Designing a minibinder against a bacterial autoinducer binding domain protein

The target is a bacterial autoinducer binding domain protein, with the sequence MNSLQREYLPIITRTTTKTFFEYINTVDIPQIDYFAIGIQNTLTSQSTSLMSLTEWQKHFIDNNYANYDPIRRVTLHTNRKIIPFDEVDFVDNFGKEIMRQRAKMGISNGIIFMERFKKFNYMITFGTGYSNFDSFNFIKRYHDKIFFIKNDLIKIVEKEARSFIPVDNK

The starting binder is MSFWDVAFEVAEENGFSPKIVLLFLSIVGFDEDSAEDELESYAESDDEEKRQTYRLYRLVRRARRRRR

Modelled complex:
Amino acid sequence: MNSLQREYLPIITRTTTKTFFEYINTVDIPQIDYFAIGIQNTLTSQSTSLMSLTEWQKHFIDNNYANYDPIRRVTLHTNRKIIPFDEVDFVDNFGKEIMRQRAKMGISNGIIFMERFKKFNYMITFGTGYSNFDSFNFIKRYHDKIFFIKNDLIKIVEKEARSFIPVDNK
Amino acid sequence: MSFWDVAFEVAEENGFSPKIVLLFLSIVGFDEDSAEDELESYAESDDEEKRQTYRLYRLVRRARRRRR
């Protein structure tokens, strides 16, 4: 299976989207003002995501960034479960442009968390506009909060994810 | 103490750089058992950072046993 044939489907329900936004409005973790969760079905390779900045999500979808995004591409080729933005290799000029546009939207730094659970790959992004973001000290200080937030985000989308990409009518 | 608290404590006690600690924890993530095969493969690696990551892994594993 090659990475160029992966399908990105922005098809998470309005109810799950509402629950996601209600949840992140309750989150109290310093420096982070952007959350995203990506879901990939490991059997079909179909994927989707929720992003807390709706203007960025619309831009991302409208410009077909999903197959070229350095953040998504790095998570496909590593066993690492935690990847700071500053360790992401841009690969090419289009990847650099995607990261530049992401930064223009106020998502200039962050950390990516990967988790596999019940045949789905989850990609959780904590984003910040803080240019001097220190991912090591952030993780060291807030890893307990990170653990709960990450799991809560997975739980919010898990039920929807299991039903969202039907496999060939059985 | 959480696995992560033990890892940070061990790393400080033994002088591991933030880069090595992040590499270690990024392989382990939030499921300490899932990374064992990959971390064990680092023992004889030509890459100094992988060897240091392996050393931290062994120290943390030992520290976890003593805290049980």
């Amino acid at each position: 299976m090659n990475s160029l044939q992966r399908e990105y489907l922005p098809i998470i329900t309005r109810t799950t989207t509402k629950t996601f936004f209600e949840y992140i409005n309750t989150v109290d973790i310093p420096q982070i003002d952007y959350f995203a969760i990506g879901i990939q079905n490991t059997l079909t390779s179909q994927s989707t995501s929720l992003m807390s900045l709706t203007e960025w999500q619309k831009h991302f979808i409208d410009n077909n960034y999903a197959n070229y995004d350095p953040i998504r591409r790095v998570t496909l080729h590593t066993n690492r479960k935690i990847i700071p933005f500053d360790e992401v290799d841009f690969v090419d000029n289009f990847g650099k442009e995607i990261m530049r546009q992401r930064a223009k939207m106020g998502i200039s730094n962050g950390i990516i968390f990967m988790e596999r659970f019940k045949k789905f790959n989850y990609m959780i992004t904590f984003g910040t506009g803080y240019s001097n973001f220190d991912s090591f000290n952030f993780i060291k200080r807030y890893h307990d909060k990170i653990f709960f937030i990450k799991n809560d985000l997975i739980k919010i989308v898990e039920k929807e994810a299991r039903s969202f990409i039907p496999v060939d009518n059985k | 103490m959480s696995f992560w608290d033990v890892a940070f404590e061990v790393a400080e006690e033994n002088g591991f750089s933030p880069k090595i600690v992040l590499l270690f924890l990024s392989i382990v993530g939030f499921d300490e058992d899932s990374a064992e095969d990959e971390l064990e493969s680092y023992a004889e690696s030509d890459d100094e950072e992988k060897r240091q990551t392996y050393r931290l892994y062994r120290l943390v594993r030992r520290a976890r046993r003593r805290r049980r």

All structures and binding outcomes here are computed predictions, not measurements.

On the matter of E38A, predicted binding is about the same. The binder's Glu38, in helix 3, hydrogen-bonds to the target's loop residue Asn79, which alanine only grazes. That bond seems to add little, and the starting design remains the running best.

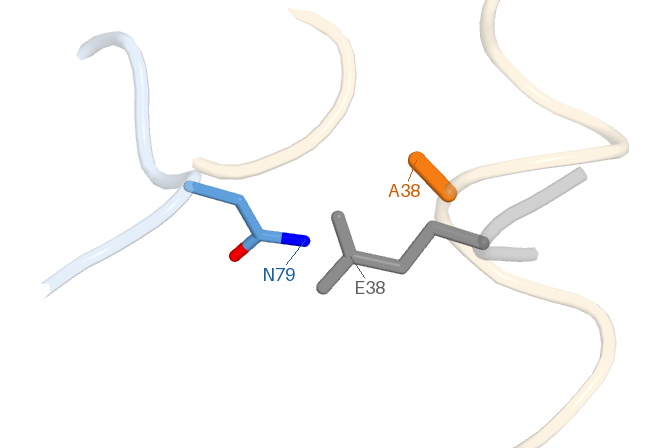
E38A beside the target's Asn79, with the old side chain in gray, the new one in orange and target residues in blue. Each close-up shows one of several predicted models, with close polar atoms joined by dashes; the description keeps to bonds found in a majority of the models.

In silico, the P18N mutant's affinity improves over the running best. Proline and asparagine both rest against the target's Phe136 from the binder's helix 2, so the contacts do not explain the gain. Asn18 is carried forward.

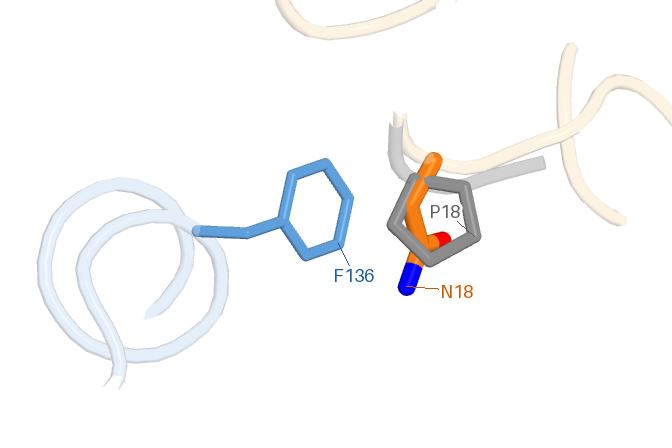
P18N with the target's Phe136.

Let's talk about G29N with R66A. The pair badly hurts predicted binding. The binder's loop residue Gly29 grazes the target's Lys81 and Ile82, whereas asparagine presses on Lys81, and the binder's Ile27 loses its hold on the target's Arg80 and Lys81. Position 66 makes no lasting contact either way, so crowding at 29 is the likelier cause, though neither swap is tested alone.

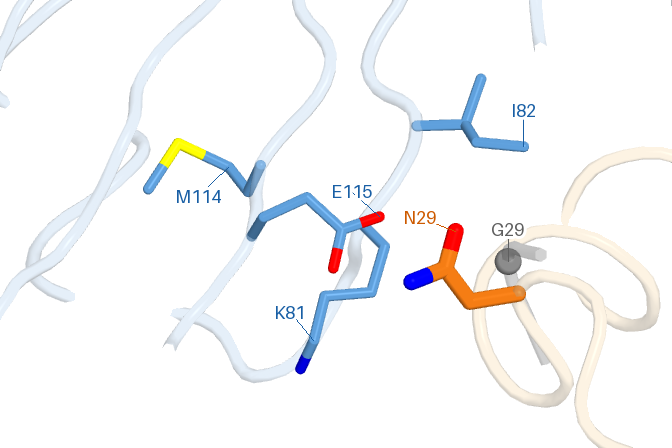
G29N near the target's Lys81, Ile82, Met114 and Glu115.

With L23R, modelled binding suffers. Leu23, in the binder's helix 2, lies against the target's Arg80, but its replacement finds no stable partner, and the binder's Ile27 also leaves Arg80. Leucine can nestle along an arginine's hydrocarbon stem, where another positive charge is probably repelled.

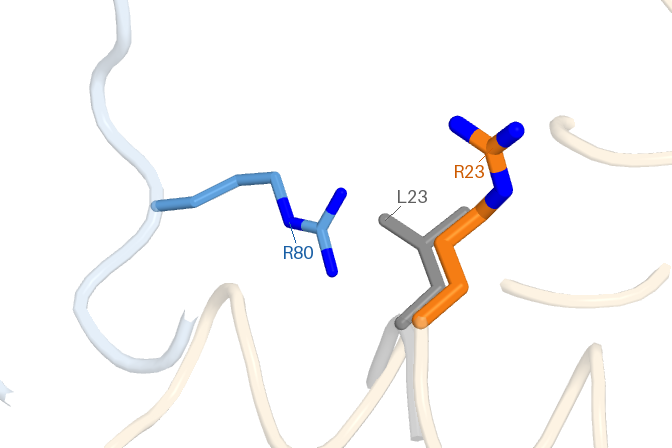
L23R with the target's Arg80.

The F8M mutant's computed affinity falls far below the running best. From helix 1, the binder's Phe8 covers the target's Phe136, Ile139, Lys140 and His143. Methionine keeps only Phe136 and Lys140, suggesting that a flexible chain is a poor substitute for a broad, rigid ring.

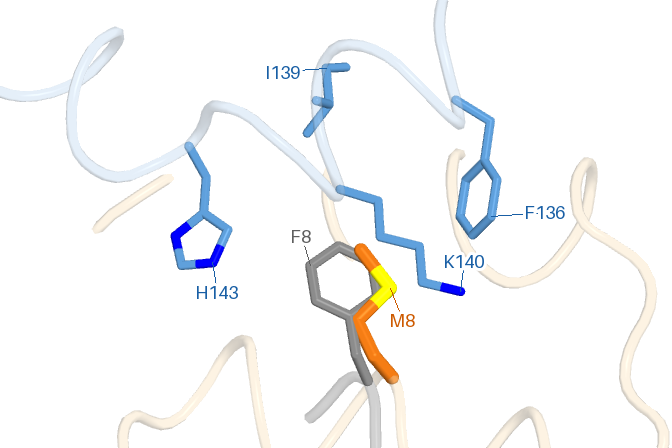
F8M among the target's Phe136, Ile139, Lys140 and His143.

Consider F30G, which is predicted to hurt binding severely. Phe30 reaches from a binder loop to the target's Phe113, Ile146, Phe147 and Lys150. Glycine gives up this largely hydrophobic patch, and the binder's Ile27 lets go of the target too. The ring appears to be an anchor.

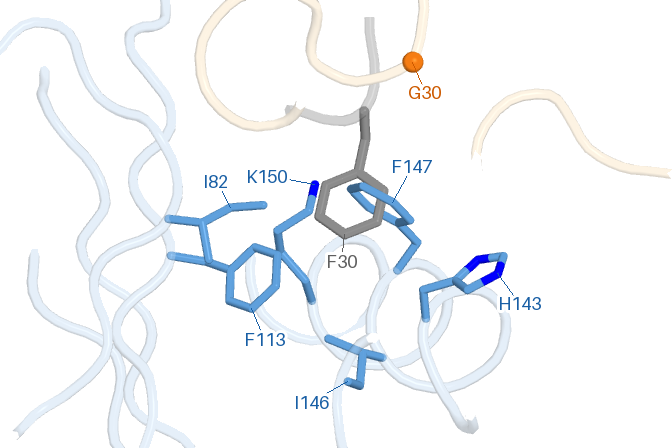
F30G with the target's Ile82, Phe113, His143, Ile146, Phe147 and Lys150.

As for V28D, predicted binding suffers greatly. Val28, in the binder's helix 2, only brushes the target's Lys81, and aspartate forms no salt bridge with it. Nearby, the binder's Ile27 loses the target's Arg80 and Lys81, and Phe30 loses Lys150. Perhaps valine supports the local fold in a way a charged residue cannot.

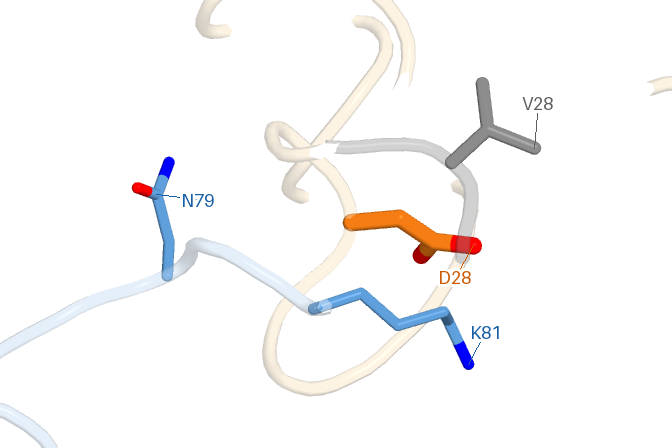
V28D near the target's Asn79 and Lys81.

In silico, the F8Y mutant is on par with the running best. Tyrosine stays against the target's Phe136 and Lys140 and hydrogen-bonds to the Lys140 backbone. It loses Ile139 and His143 just as methionine does, so the retained ring or the new bond may be what compensates. Phe8 stays.

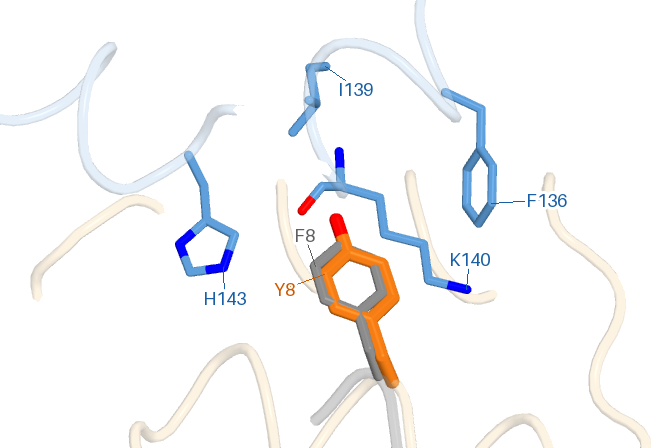
F8Y among the target's Phe136, Ile139, Lys140 and His143.

Let's turn to W4F with A35G. Together they greatly help predicted binding. In the binder's helix 1, phenylalanine meets the same target residues as tryptophan, Ile82, Ile139 and His143, while the loop swap at 35 removes a faint contact with the target's Lys81. The binder's Phe30 now reaches the target's His143 and Glu38 forms a salt bridge with Arg80, although the binder's Ser26 and Ile27 lose hydrogen bonds. A smaller ring or a more flexible loop may let the binder settle better, but the credit cannot be divided. Both swaps join Asn18 in the running best.

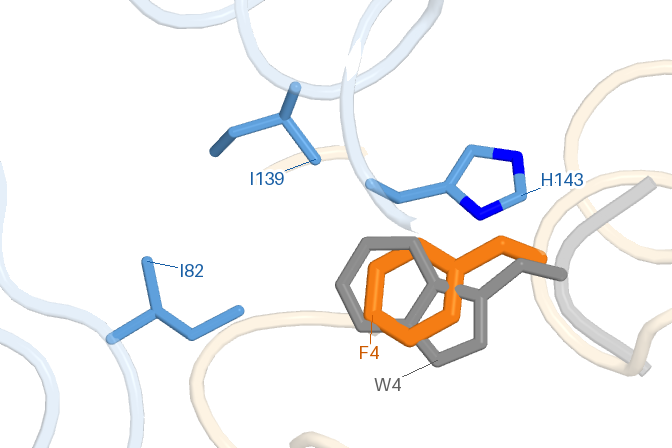
W4F with the target's Ile82, Ile139 and His143.

For S2Y with E38Q, modelled binding suffers. The binder's Ser2 skims the target's His143, while tyrosine finds no lasting contact. Neutral Gln38 gives up the salt bridge to the target's Arg80 and only brushes Asn79. Losing that charge pair may contribute, but the swaps are not separated, and the binder's Ile27 and Phe30 also shed contacts.

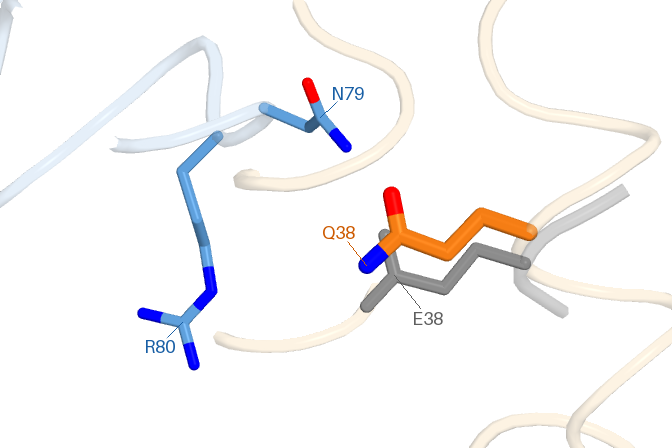
E38Q near the target's Asn79 and Arg80.

The F4A mutant's predicted affinity drops steeply from the running best. Alanine retains the target's His143 but cannot reach Ile82 or Ile139. The binder's Phe30 takes up those isoleucines and leaves the target's Lys150, and the Glu38 salt bridge breaks. Removing the ring seems to leave a hollow that rearrangement cannot make good.

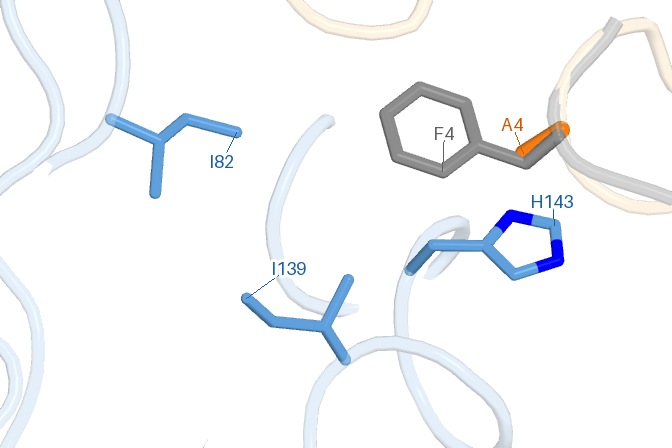
F4A with the target's Ile82, Ile139 and His143.

Take F4I with I27L, a pair expected to hurt binding. Ile4 keeps the target's His143 but misses Ile82 and Ile139. In the binder's helix 2, Leu27 only grazes the target's Arg80, where isoleucine sat snugly, and the Glu38 salt bridge is lost. Both swaps stay hydrophobic, so shape probably matters, though either could be responsible.

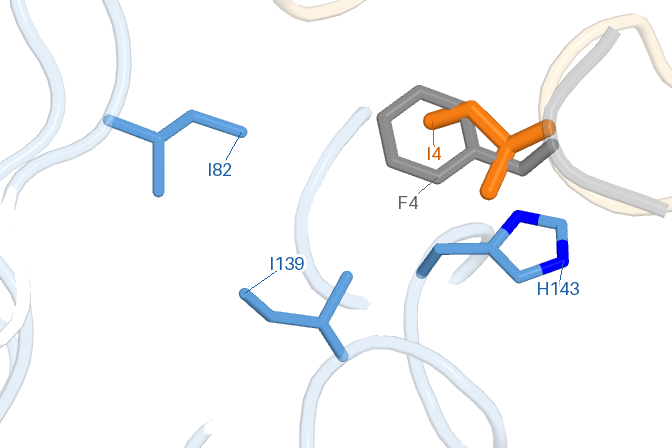
F4I with the target's Ile82, Ile139 and His143.

On the matter of F8L, computed binding suffers. In the running best, the binder's Phe8 touches the target's Phe136, Ile139 and Lys140, and leucine loses Ile139. A branched hydrophobic group seems to replace the flat ring only in part.

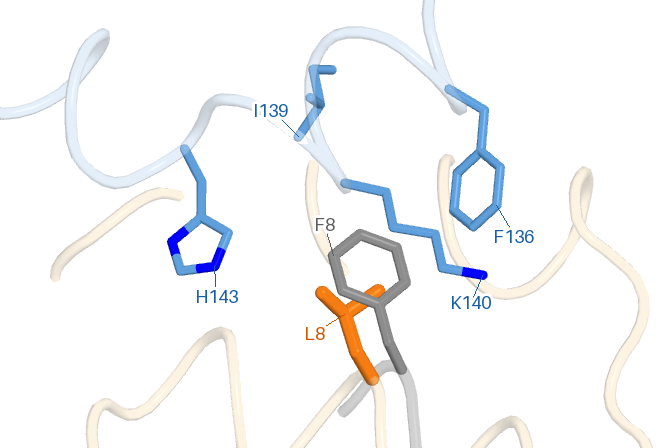
F8L among the target's Phe136, Ile139, Lys140 and His143.

In silico, the F30I mutant's affinity declines sharply relative to the running best. Isoleucine still meets the target's Phe113, Phe147 and Lys150 but loses His143 and Ile146. As with glycine, the likely problem is too little side chain to span the patch.

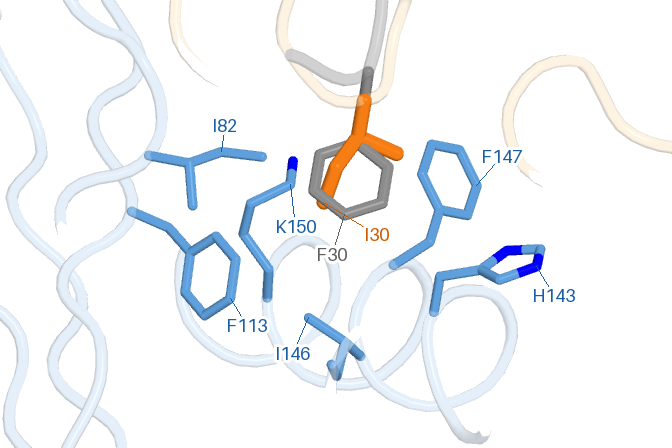
F30I with the target's Ile82, Phe113, His143, Ile146, Phe147 and Lys150.

Let's talk about F4S with G29D. The pair greatly hurts predicted binding. Serine removes the ring that lay on the target's Ile82, Ile139 and His143, and aspartate adds charge to the binder loop near the target's Lys81 and Ile82. The binder cannot be placed reliably, so there are no new contacts to interpret. The F4A result suggests that losing the ring could be enough.

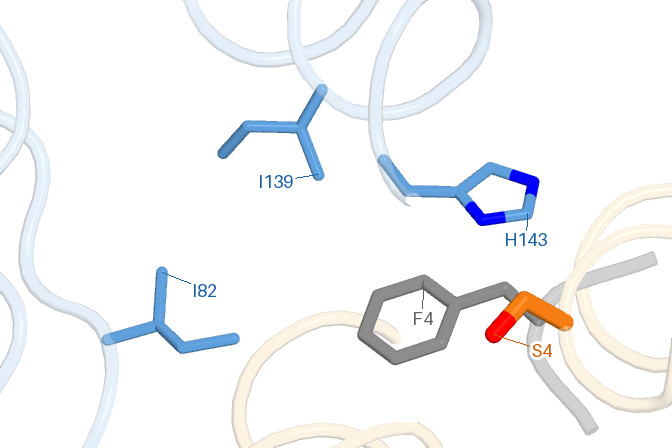
F4S with the target's Ile82, Ile139 and His143.

With N18R and G29K, modelled binding suffers heavily. The binder's Arg18 keeps the target's Phe136 and adds a salt bridge to Asp134, but Lys29 puts a positive charge against the target's Lys81. The binder's Phe30 also slips off the target's His143 and Ile146. Repulsion and crowding may outweigh the new bridge, though neither swap is isolated.

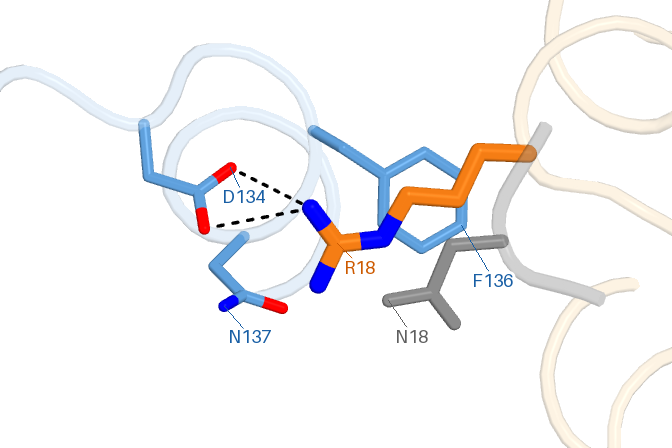
N18R with the target's Asp134, Phe136 and Asn137.

The F8N mutant's computed affinity is far below the running best. Asparagine keeps only the target's Lys140 and abandons Phe136 and Ile139. A short polar side chain presumably leaves this greasy surface uncovered.

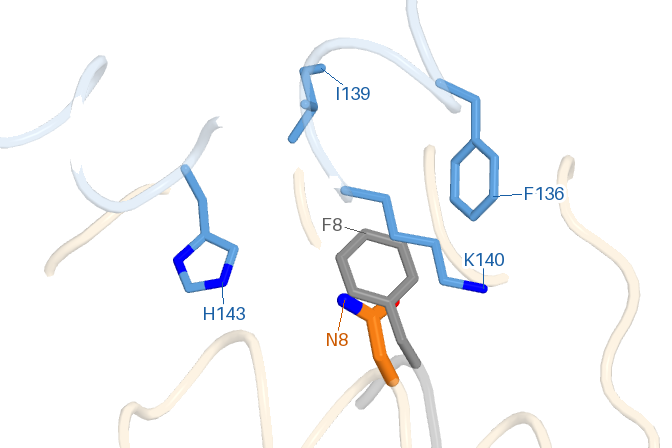
F8N among the target's Phe136, Ile139, Lys140 and His143.

The best design overall carries W4F, P18N and A35G and is predicted to bind far better than the start, with a confidently modelled interface. Its sequence is MSFFDVAFEVAEENGFSNKIVLLFLSIVGFDEDSGEDELESYAESDDEEKRQTYRLYRLVRRARRRRR

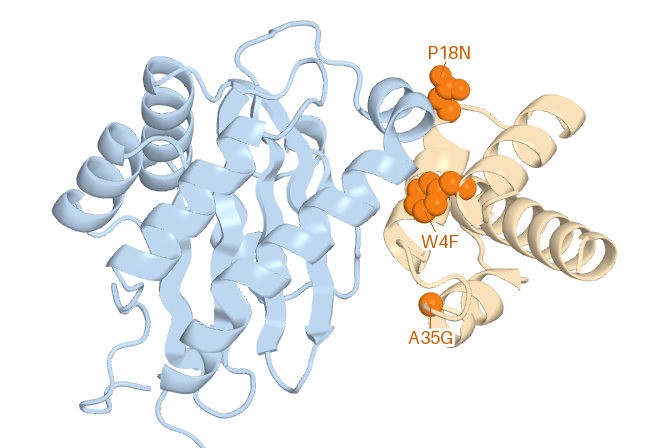
The final complex, with the target in pale blue, the binder in pale orange and side chains that differ from the start as orange spheres.

The predictions favor a binder that lays aromatic rings across the target's hydrophobic surface. Phe4 covers the target's Ile82, Ile139 and His143, Phe8 covers Phe136, Ile139 and Lys140, and Phe30 spans Phe113, His143, Ile146, Phe147 and Lys150. Tyrosine serves about as well at binder position 8, but every mutant that removes one of these rings fares worse, even with a hydrophobic replacement.

Around this core, the predictions favor asparagine over proline at binder position 18, and keeping Leu23, Ile27 and Val28 near the target's Arg80 and Lys81 loop. Glycine suits binder positions 29 and 35, though that evidence comes only from paired swaps. Acidic binder residues complement the target's positive charges, Glu38 with Arg80 and Glu12 with Lys140, but neither bridge is tested alone. The changes to avoid are shrinking the aromatic anchors, putting a charge at position 28 and, probably, bringing positive charge close to the target's Arg80 or Lys81.